# A nanobody against a LysR-type helix-turn-helix domain

The target was an HTH lysR-type domain-containing protein from Bacillales.

Target sequence: MDLSDIHIFMSVVEHGSVSRAAEEMGYVQSNVTARIRALEQEVGHPLFHRHRRGMTLNAEGRKLLYYAERMSSAHE

Starting nanobody, numbered sequentially along the chain: EVQLVESGGGLVQTGGSLRLSCTASGSISSFFYMGWYRQVPGTQYELVAGIYRGGNINYEDSVKGRFTISRDNAKNTLYLQMNSLKPEDTGMYYCAGYSGREPGESWGQGTQVTVSS

Predicted starting complex, target first:
């Protein structure tokens, strides 16, 4: 897990959708999907609830967000 | 820890309007997601409306076109404008969200909305 993975994760969290995050970052949507899935496999659990009304963080996703915010703030 | 306090609930007749406010003790711009949830006692919480920090908004289908979520970062306040209220909208309304500054969710104490027929 590196800073690129963290930035992609935070963009998905910020926008609530893979497609909006992909647009913002200039990536193909399938690439963002694949990287989120790889991140979930690396941490060993799902990070999102996916509902027809959108996607929000589960408890594990909120823990990762806490860590990600610390890492992102330190590199800015 | 950021504290969230809801206000603006009350008793209103069918067809009426209410505006809910949720005031934070800290900056709401740090929240990646904030939303309004409602519950009738003995049931699960239902997401009514939510707003992502990036500006995307989602609504429960039954409130689309009647309710509007908005936020004012300068006042650290989240709003829910509720128009054309129906008895089915009756419940306890909660403001909740998550930021990167705490590992969990922040939840308010709730404000009661009662819509009479």
């Amino acid at each position: 897990m590196d800073l690129s993975d963290i930035h992609i994760f935070m963009s998905v969290v910020e926008h609530g959708s893979v497609s909006r995050a992909a647009e913002e970052m200039g990536y193909v949507q399938s690439n963002v999907t694949a990287r989120i899935r790889a991140l979930e496999q690396e941490v060993g659990h799902p990070l999102f609830h996916r509902h027809r009304r959108g996607m929000t963080l589960n408890a594990e996703g909120r823990k990762l967000l806490y860590y990600a915010e610390r890492m992102s703030s330190a590199h800015e | 820890e950021v504290q969230l306090v809801e206000s603006g609930g009350g008793l209103v007749q069918t067809g009426g309007s209410l505006r809910l406010s949720c005031t934070a003790s800290g900056s709401i711009s740090s929240f990646f997601y904030m939303g309004w949830y409602r519950q009738v006692p003995g049931t699960q919480y239902e997401l009514v409306a939510g707003i992502y920090r990036g500006g995307n908004i989602n609504y429960e289908d039954s409130v689309k076109g009647r309710f509007t979520i908005s936020r004012d970062n300068a006042k650290n306040t989240l709003y829910l404008q509720m128009n054309s209220l129906k008895p089915e909208d009756t419940g306890m309304y909660y403001c909740a969200g998550y930021s990167g500054r705490e590992p969990g969710e922040s939840w308010g104490q709730g404000t009661q909305v009662t819509v009479s027929s």

All structures were predicted and all effects came from comparing the modelled interfaces, so nothing here was measured.

## 1. F32M and E102I

The variant carrying F32M and E102I was predicted to bind far worse than the starting design. In CDR1, F32 had rested against target M10, V13, E14 and L65, while E102 in CDR3 only grazed target Y66. A flexible methionine may have filled that largely nonpolar patch less well than a ring, but the variant could not be placed reliably, and either mutation could have been responsible.

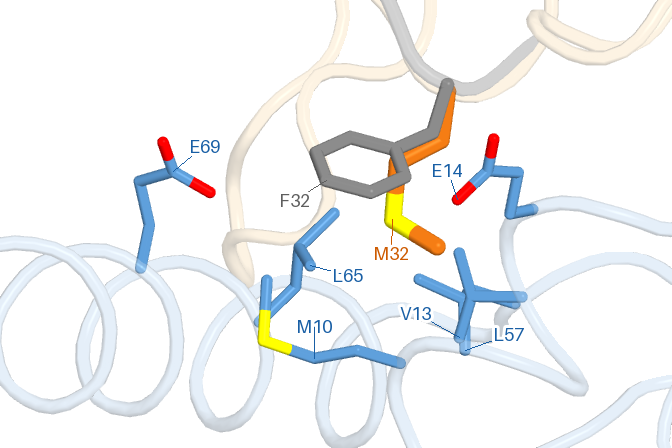
F32M on the earlier pose near target M10, V13, E14 and L65, with the old side chain gray, the new one orange and target residues blue. Dashes in these pictures mark polar contacts in a single prediction; the discussion ignores those that don't recur across predictions.

## 2. S99R and G100D

Together, S99R and G100D were computed to be strongly unfavorable. Both small CDR3 residues had brushed target L65, and G100 also lay near target Y66, E69 and R70. No dependable complex emerged, though an aspartate beside target E69 might have been repelled.

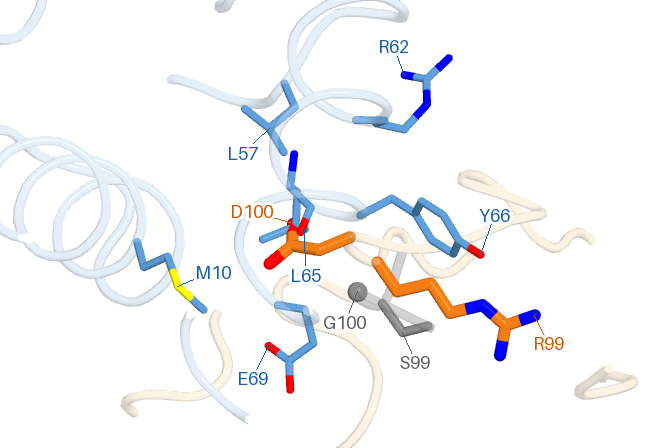
S99R and G100D overlaid on the earlier pose, with target R62, L65, Y66 and E69.

## 3. G100N and R101Y

With G100N and R101Y, the nanobody was expected to be a much weaker binder. Like its neighbor G100, R101 had made only glancing contacts, in its case with target Y66 and R70. The new binding mode was uncertain, and such light contacts did not explain so large a loss.

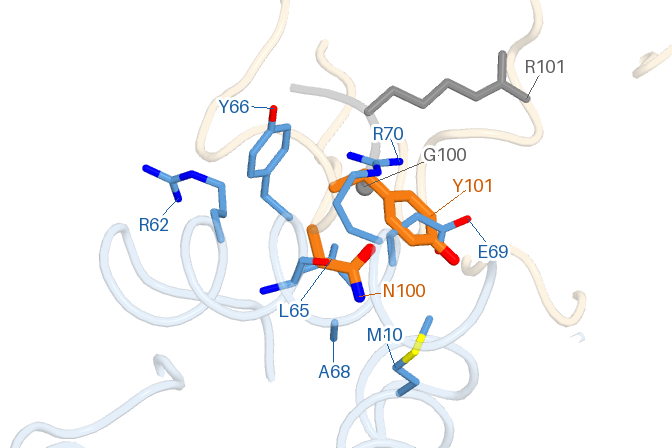
G100N and R101Y superimposed on the earlier pose near target L65, Y66, E69 and R70.

## 4. R101S and E102F

R101S with E102F was markedly inferior by the score, leaving the starting design as the incumbent. Two charged CDR3 residues on the fringe of target Y66 became a small polar residue and an aromatic one. The ring might in principle have stacked on that tyrosine, but no credible pose was found.

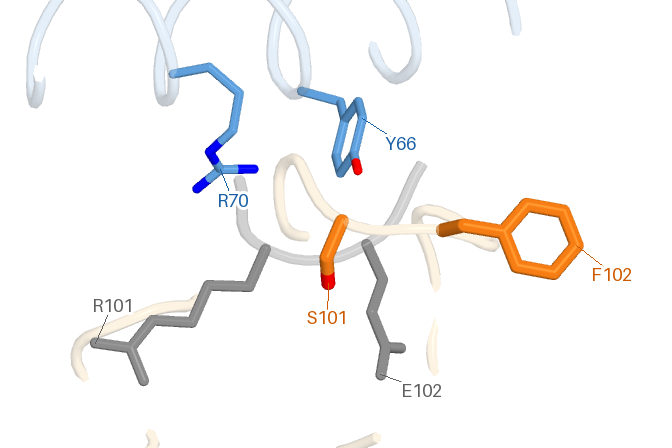
R101S and E102F on the earlier pose beside target Y66 and R70.

## 5. F32Y and Y33F

The CDR1 mutations F32Y and Y33F were predicted to strengthen binding greatly, and this variant became the incumbent. Y32 kept the contacts with target V13, E14 and L65, gave up M10, and both touched and hydrogen-bonded to target E69. F33 lay against target T56 as the tyrosine had, suggesting that this contact needed no hydroxyl.

Elsewhere, binder N56 gained a hydrogen bond to target R20, and binder E105 a salt bridge with target R62. Tyrosine plausibly suited position 32 by covering nonpolar surface while reaching a carboxylate at its edge, although the two mutations were not tested separately.

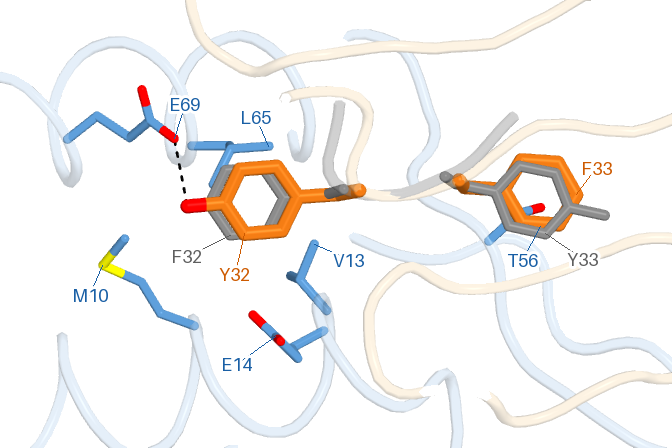
F32Y and Y33F with target V13, E14, T56, L65 and E69.

## 6. G54A and S99T

Adding G54A and S99T was computed to be favorable, and both were carried into the new incumbent. In CDR2, A54 preserved the glycine's backbone-to-backbone hydrogen bond with target E14 and added packing against target E14 and H15. T99 in CDR3 skimmed target E69 and no longer reached L65. The gain came despite a lost salt bridge between framework D61 and target R52. A methyl group filling spare room was a reasonable explanation, though the threonine may have contributed.

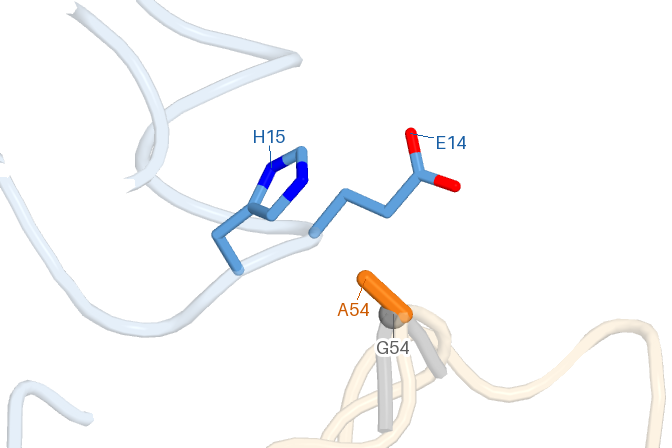
G54A beside target E14 and H15.

## 7. Y32K and N58D

A variant with Y32K and N58D was predicted to bind much worse than the incumbent. K32 formed salt bridges with target E14 and E69 and still touched V13 and L65, while binder D58 remained peripheral, near target R53, G54 and M55. Binder A54 lost its packing on target E14, although binder Y52 gained contact with target T56 and the framework D61 salt bridge returned. Exposed ion pairs pay a price for shedding water, and these may have been poor compensation for the ring. The added charge at binder position 58 could also have mattered.

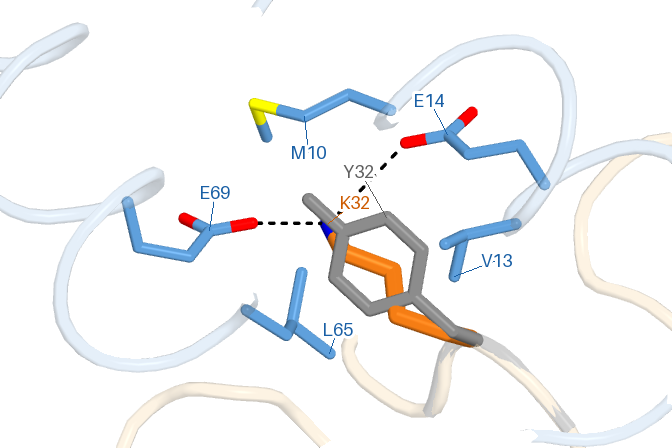
Y32K among target V13, E14, L65 and E69.

## 8. F33L and R101L

F33L combined with R101L was far inferior by the score. F33 had covered target T56, whereas R101 had scarcely reached target Y66. Leucine might have been a poor substitute for the flat ring, but without a trustworthy pose the two mutations could not be disentangled.

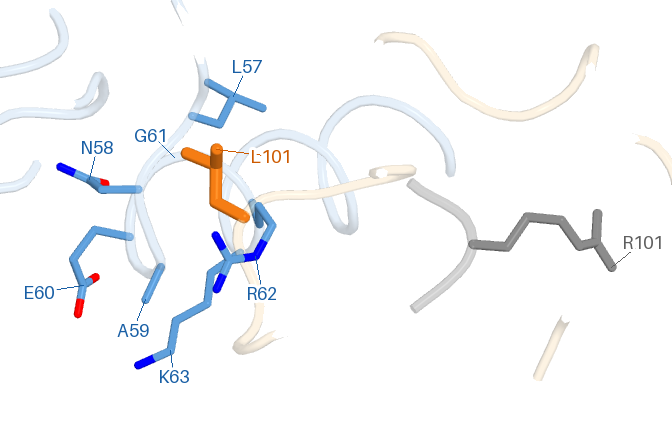
R101L overlaid on the earlier pose, with target L57 through K63.

## 9. G100N and R101K

The pair G100N and R101K was predicted to weaken binding. N100 settled against target L65 and E69 and hydrogen-bonded to the latter, while K101 stayed at the margin of target Y66. Binder Y32 shifted its packing from target E69 to M10, and binder R53 lost a backbone hydrogen bond with target E14. Framework L47 picked up target H51. The new CDR3 contacts may therefore have come at the expense of better ones in the other loops.

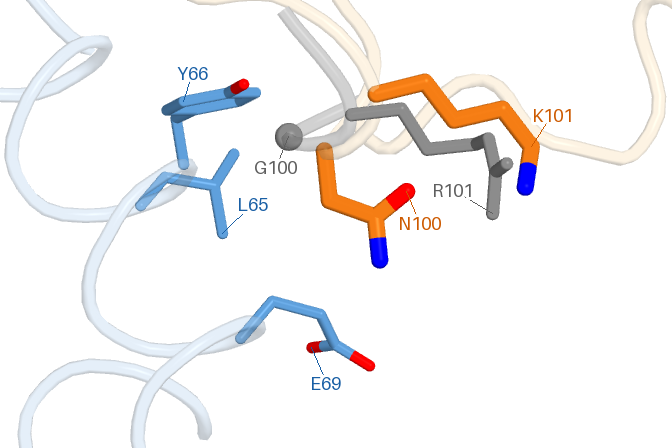
G100N and R101K near target L65, Y66 and E69.

## 10. Y32S and P103E

Y32S and P103E together were computed to be highly unfavorable, and the complex could not be modelled with confidence. Serine kept a hydroxyl but was probably too short to span target V13, L65 and E69 as tyrosine had. In CDR3, P103 had nestled against target K63 and Y66, with its backbone hydrogen-bonded to target R62. Glutamate removed the ring that presumably held this part of the loop in shape.

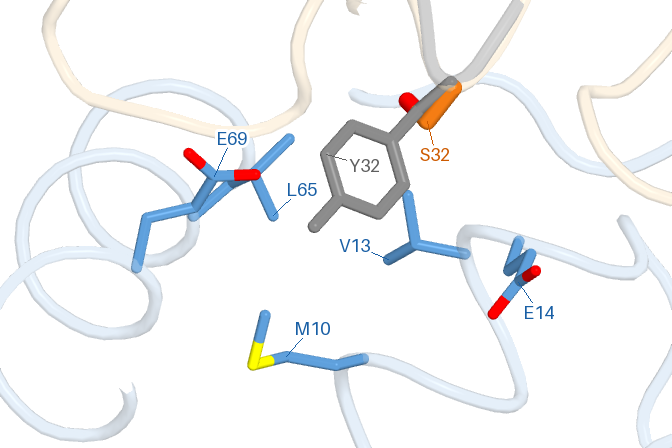
Y32S on the earlier pose, facing target V13, E14, L65 and E69.

## 11. F33I and P103I

The variant with F33I and P103I was expected to be a far weaker binder. I33 only brushed target T56. I103 retained target Y66 but lost both the K63 contact and the backbone hydrogen bond to R62. Binder Y52 also lost packing on target M55, and binder E105 its salt bridge with target R62. Both replacements were hydrophobic, which suggested that shape mattered at one or both sites.

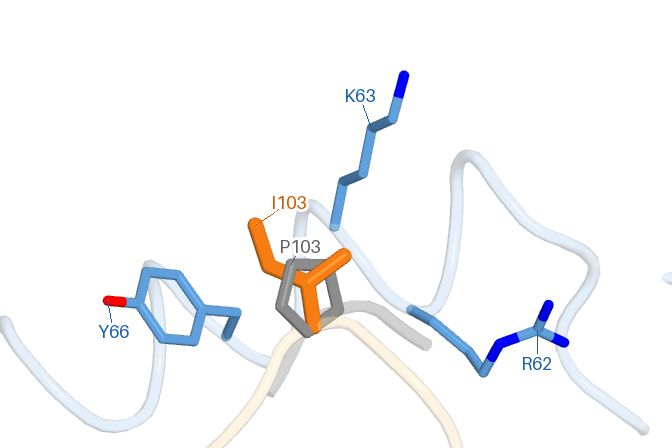
P103I with target R62, K63 and Y66.

## 12. Y32F and A54E

Introducing Y32F and A54E was predicted to weaken binding sharply, with no reliable pose. Phenylalanine lacked the hydroxyl that had bonded to target E69, though it had been compatible with the starting complex. Glutamate at binder position 54 put a longer, negative side chain where alanine had fitted against target E14 and H15. Crowding or repulsion by E14 may have compounded the loss of the hydroxyl.

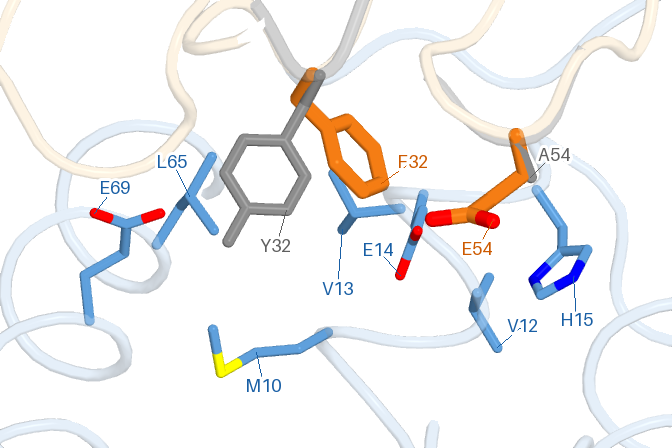
Y32F and A54E superimposed on the earlier pose near target V13, E14, H15, L65 and E69.

## 13. R53I and N56S

By the score, the CDR2 variant with R53I and N56S was greatly inferior. Binder R53 had held target E14 through a salt bridge and a backbone hydrogen bond. Binder N56 had hydrogen-bonded to the backbone of target H15 and to target R20. The new pose was uncertain, but isoleucine could not supply the charge, and serine may have been too short to link both partners.

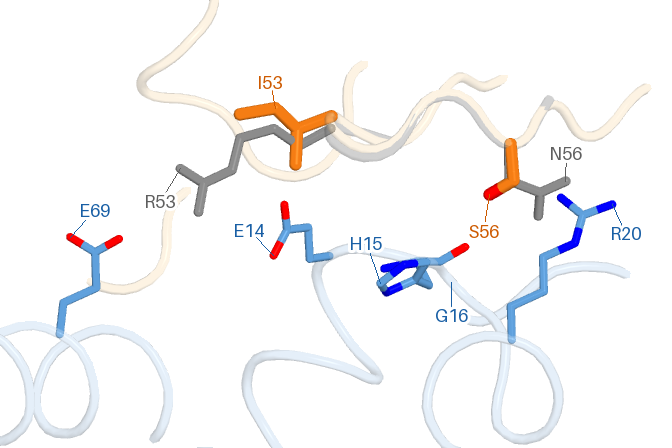
R53I and N56S on the earlier pose, with target E14, H15, G16 and R20.

## 14. Y52T and P103E

Y52T paired with P103E was predicted to bind far worse and gave no convincing complex. In CDR2, Y52 had lain across target H15, G16 and M55 and hydrogen-bonded to the M55 backbone, a reach that threonine was unlikely to match. Since P103E had also appeared in variant 10, the loss could not be assigned to Y52T alone.

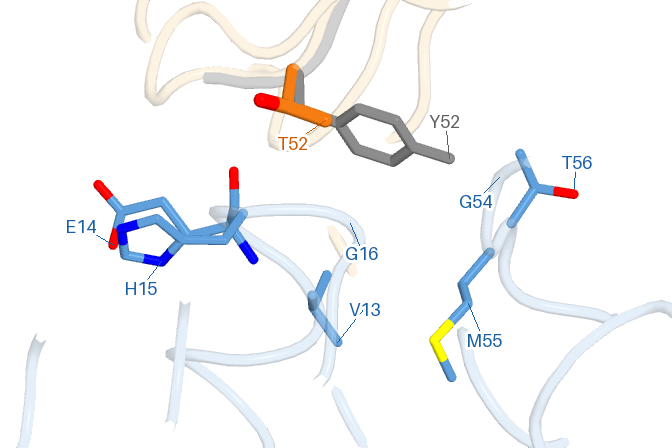
Y52T overlaid on the earlier pose near target H15, G16 and M55.

## 15. T99R and G104D

The CDR3 mutations T99R and G104D were computed to be roughly neutral, and the incumbent was kept. R99 only skimmed target L65 and E69. D104 turned a marginal contact with target R62 into close packing and a salt bridge, but binder P103 lost its packing on target Y66, so gain and loss may have cancelled. The tolerance of R99 here hinted that G100D had been the greater burden in variant 2, although the backgrounds differed.

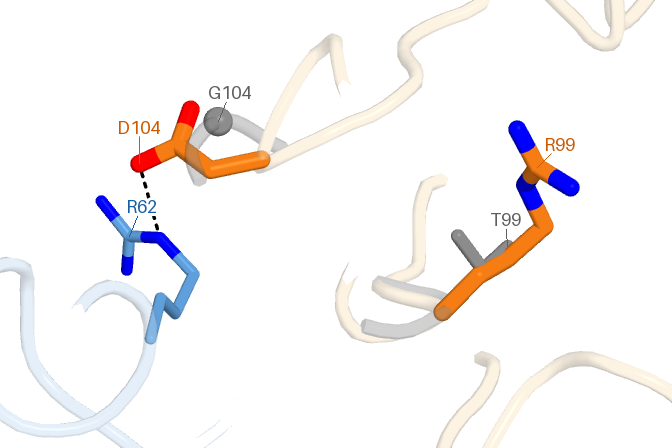
T99R and G104D, with target R62.

## 16. P103D and E105W

With P103D and E105W, the variant was expected to be a much weaker binder. The mutations removed both the proline that met target K63 and Y66 and the glutamate that paired with target R62. Aspartate and tryptophan can each interact with arginine, but no reliable pose supported such an exchange.

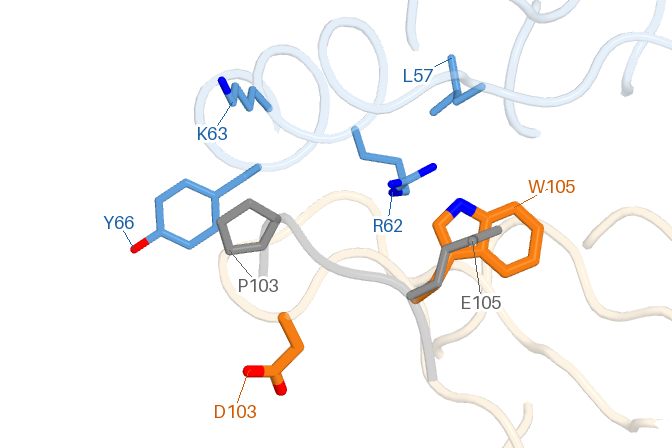
P103D and E105W on the earlier pose near target R62, K63 and Y66.

## What the predictions favored

The best design was variant 6, which carried F32Y, Y33F, G54A and S99T and was predicted, with a confidently modelled interface, to bind far better than the start.

Final sequence: EVQLVESGGGLVQTGGSLRLSCTASGSISSFYFMGWYRQVPGTQYELVAGIYRAGNINYEDSVKGRFTISRDNAKNTLYLQMNSLKPEDTGMYYCAGYTGREPGESWGQGTQVTVSS

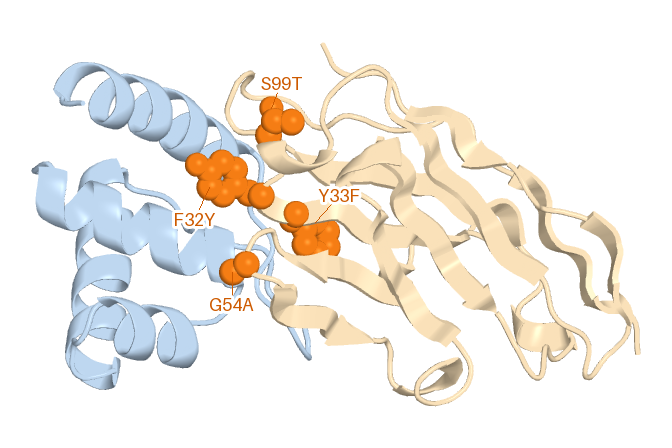
The final complex, with the target pale blue, the nanobody pale orange and the mutated side chains as orange spheres.

In CDR1, the predictions favored tyrosine at 32, covering target V13 and L65 and hydrogen-bonding to E69, and an aromatic ring at 33 against target T56. In CDR2, they favored Y52 along target H15, G16 and M55, a positive R53 and a small A54 at target E14, and N56 linking target H15 and R20. In CDR3, the best design relied on Y98 against target L57, R62 and L65, the compact P103 against target K63 and Y66, and an acidic E105 at target R62. Y98 was never varied, and all other preferences were inferred from paired mutations.

The predictions argued against replacing the binder's rings at 32, 33, 52 and 103, placing an acid next to target E14, or altering binder positions 100 to 102, however light their contacts looked. New salt bridges and hydrogen bonds brought no predicted gain in variants that also gave up established packing.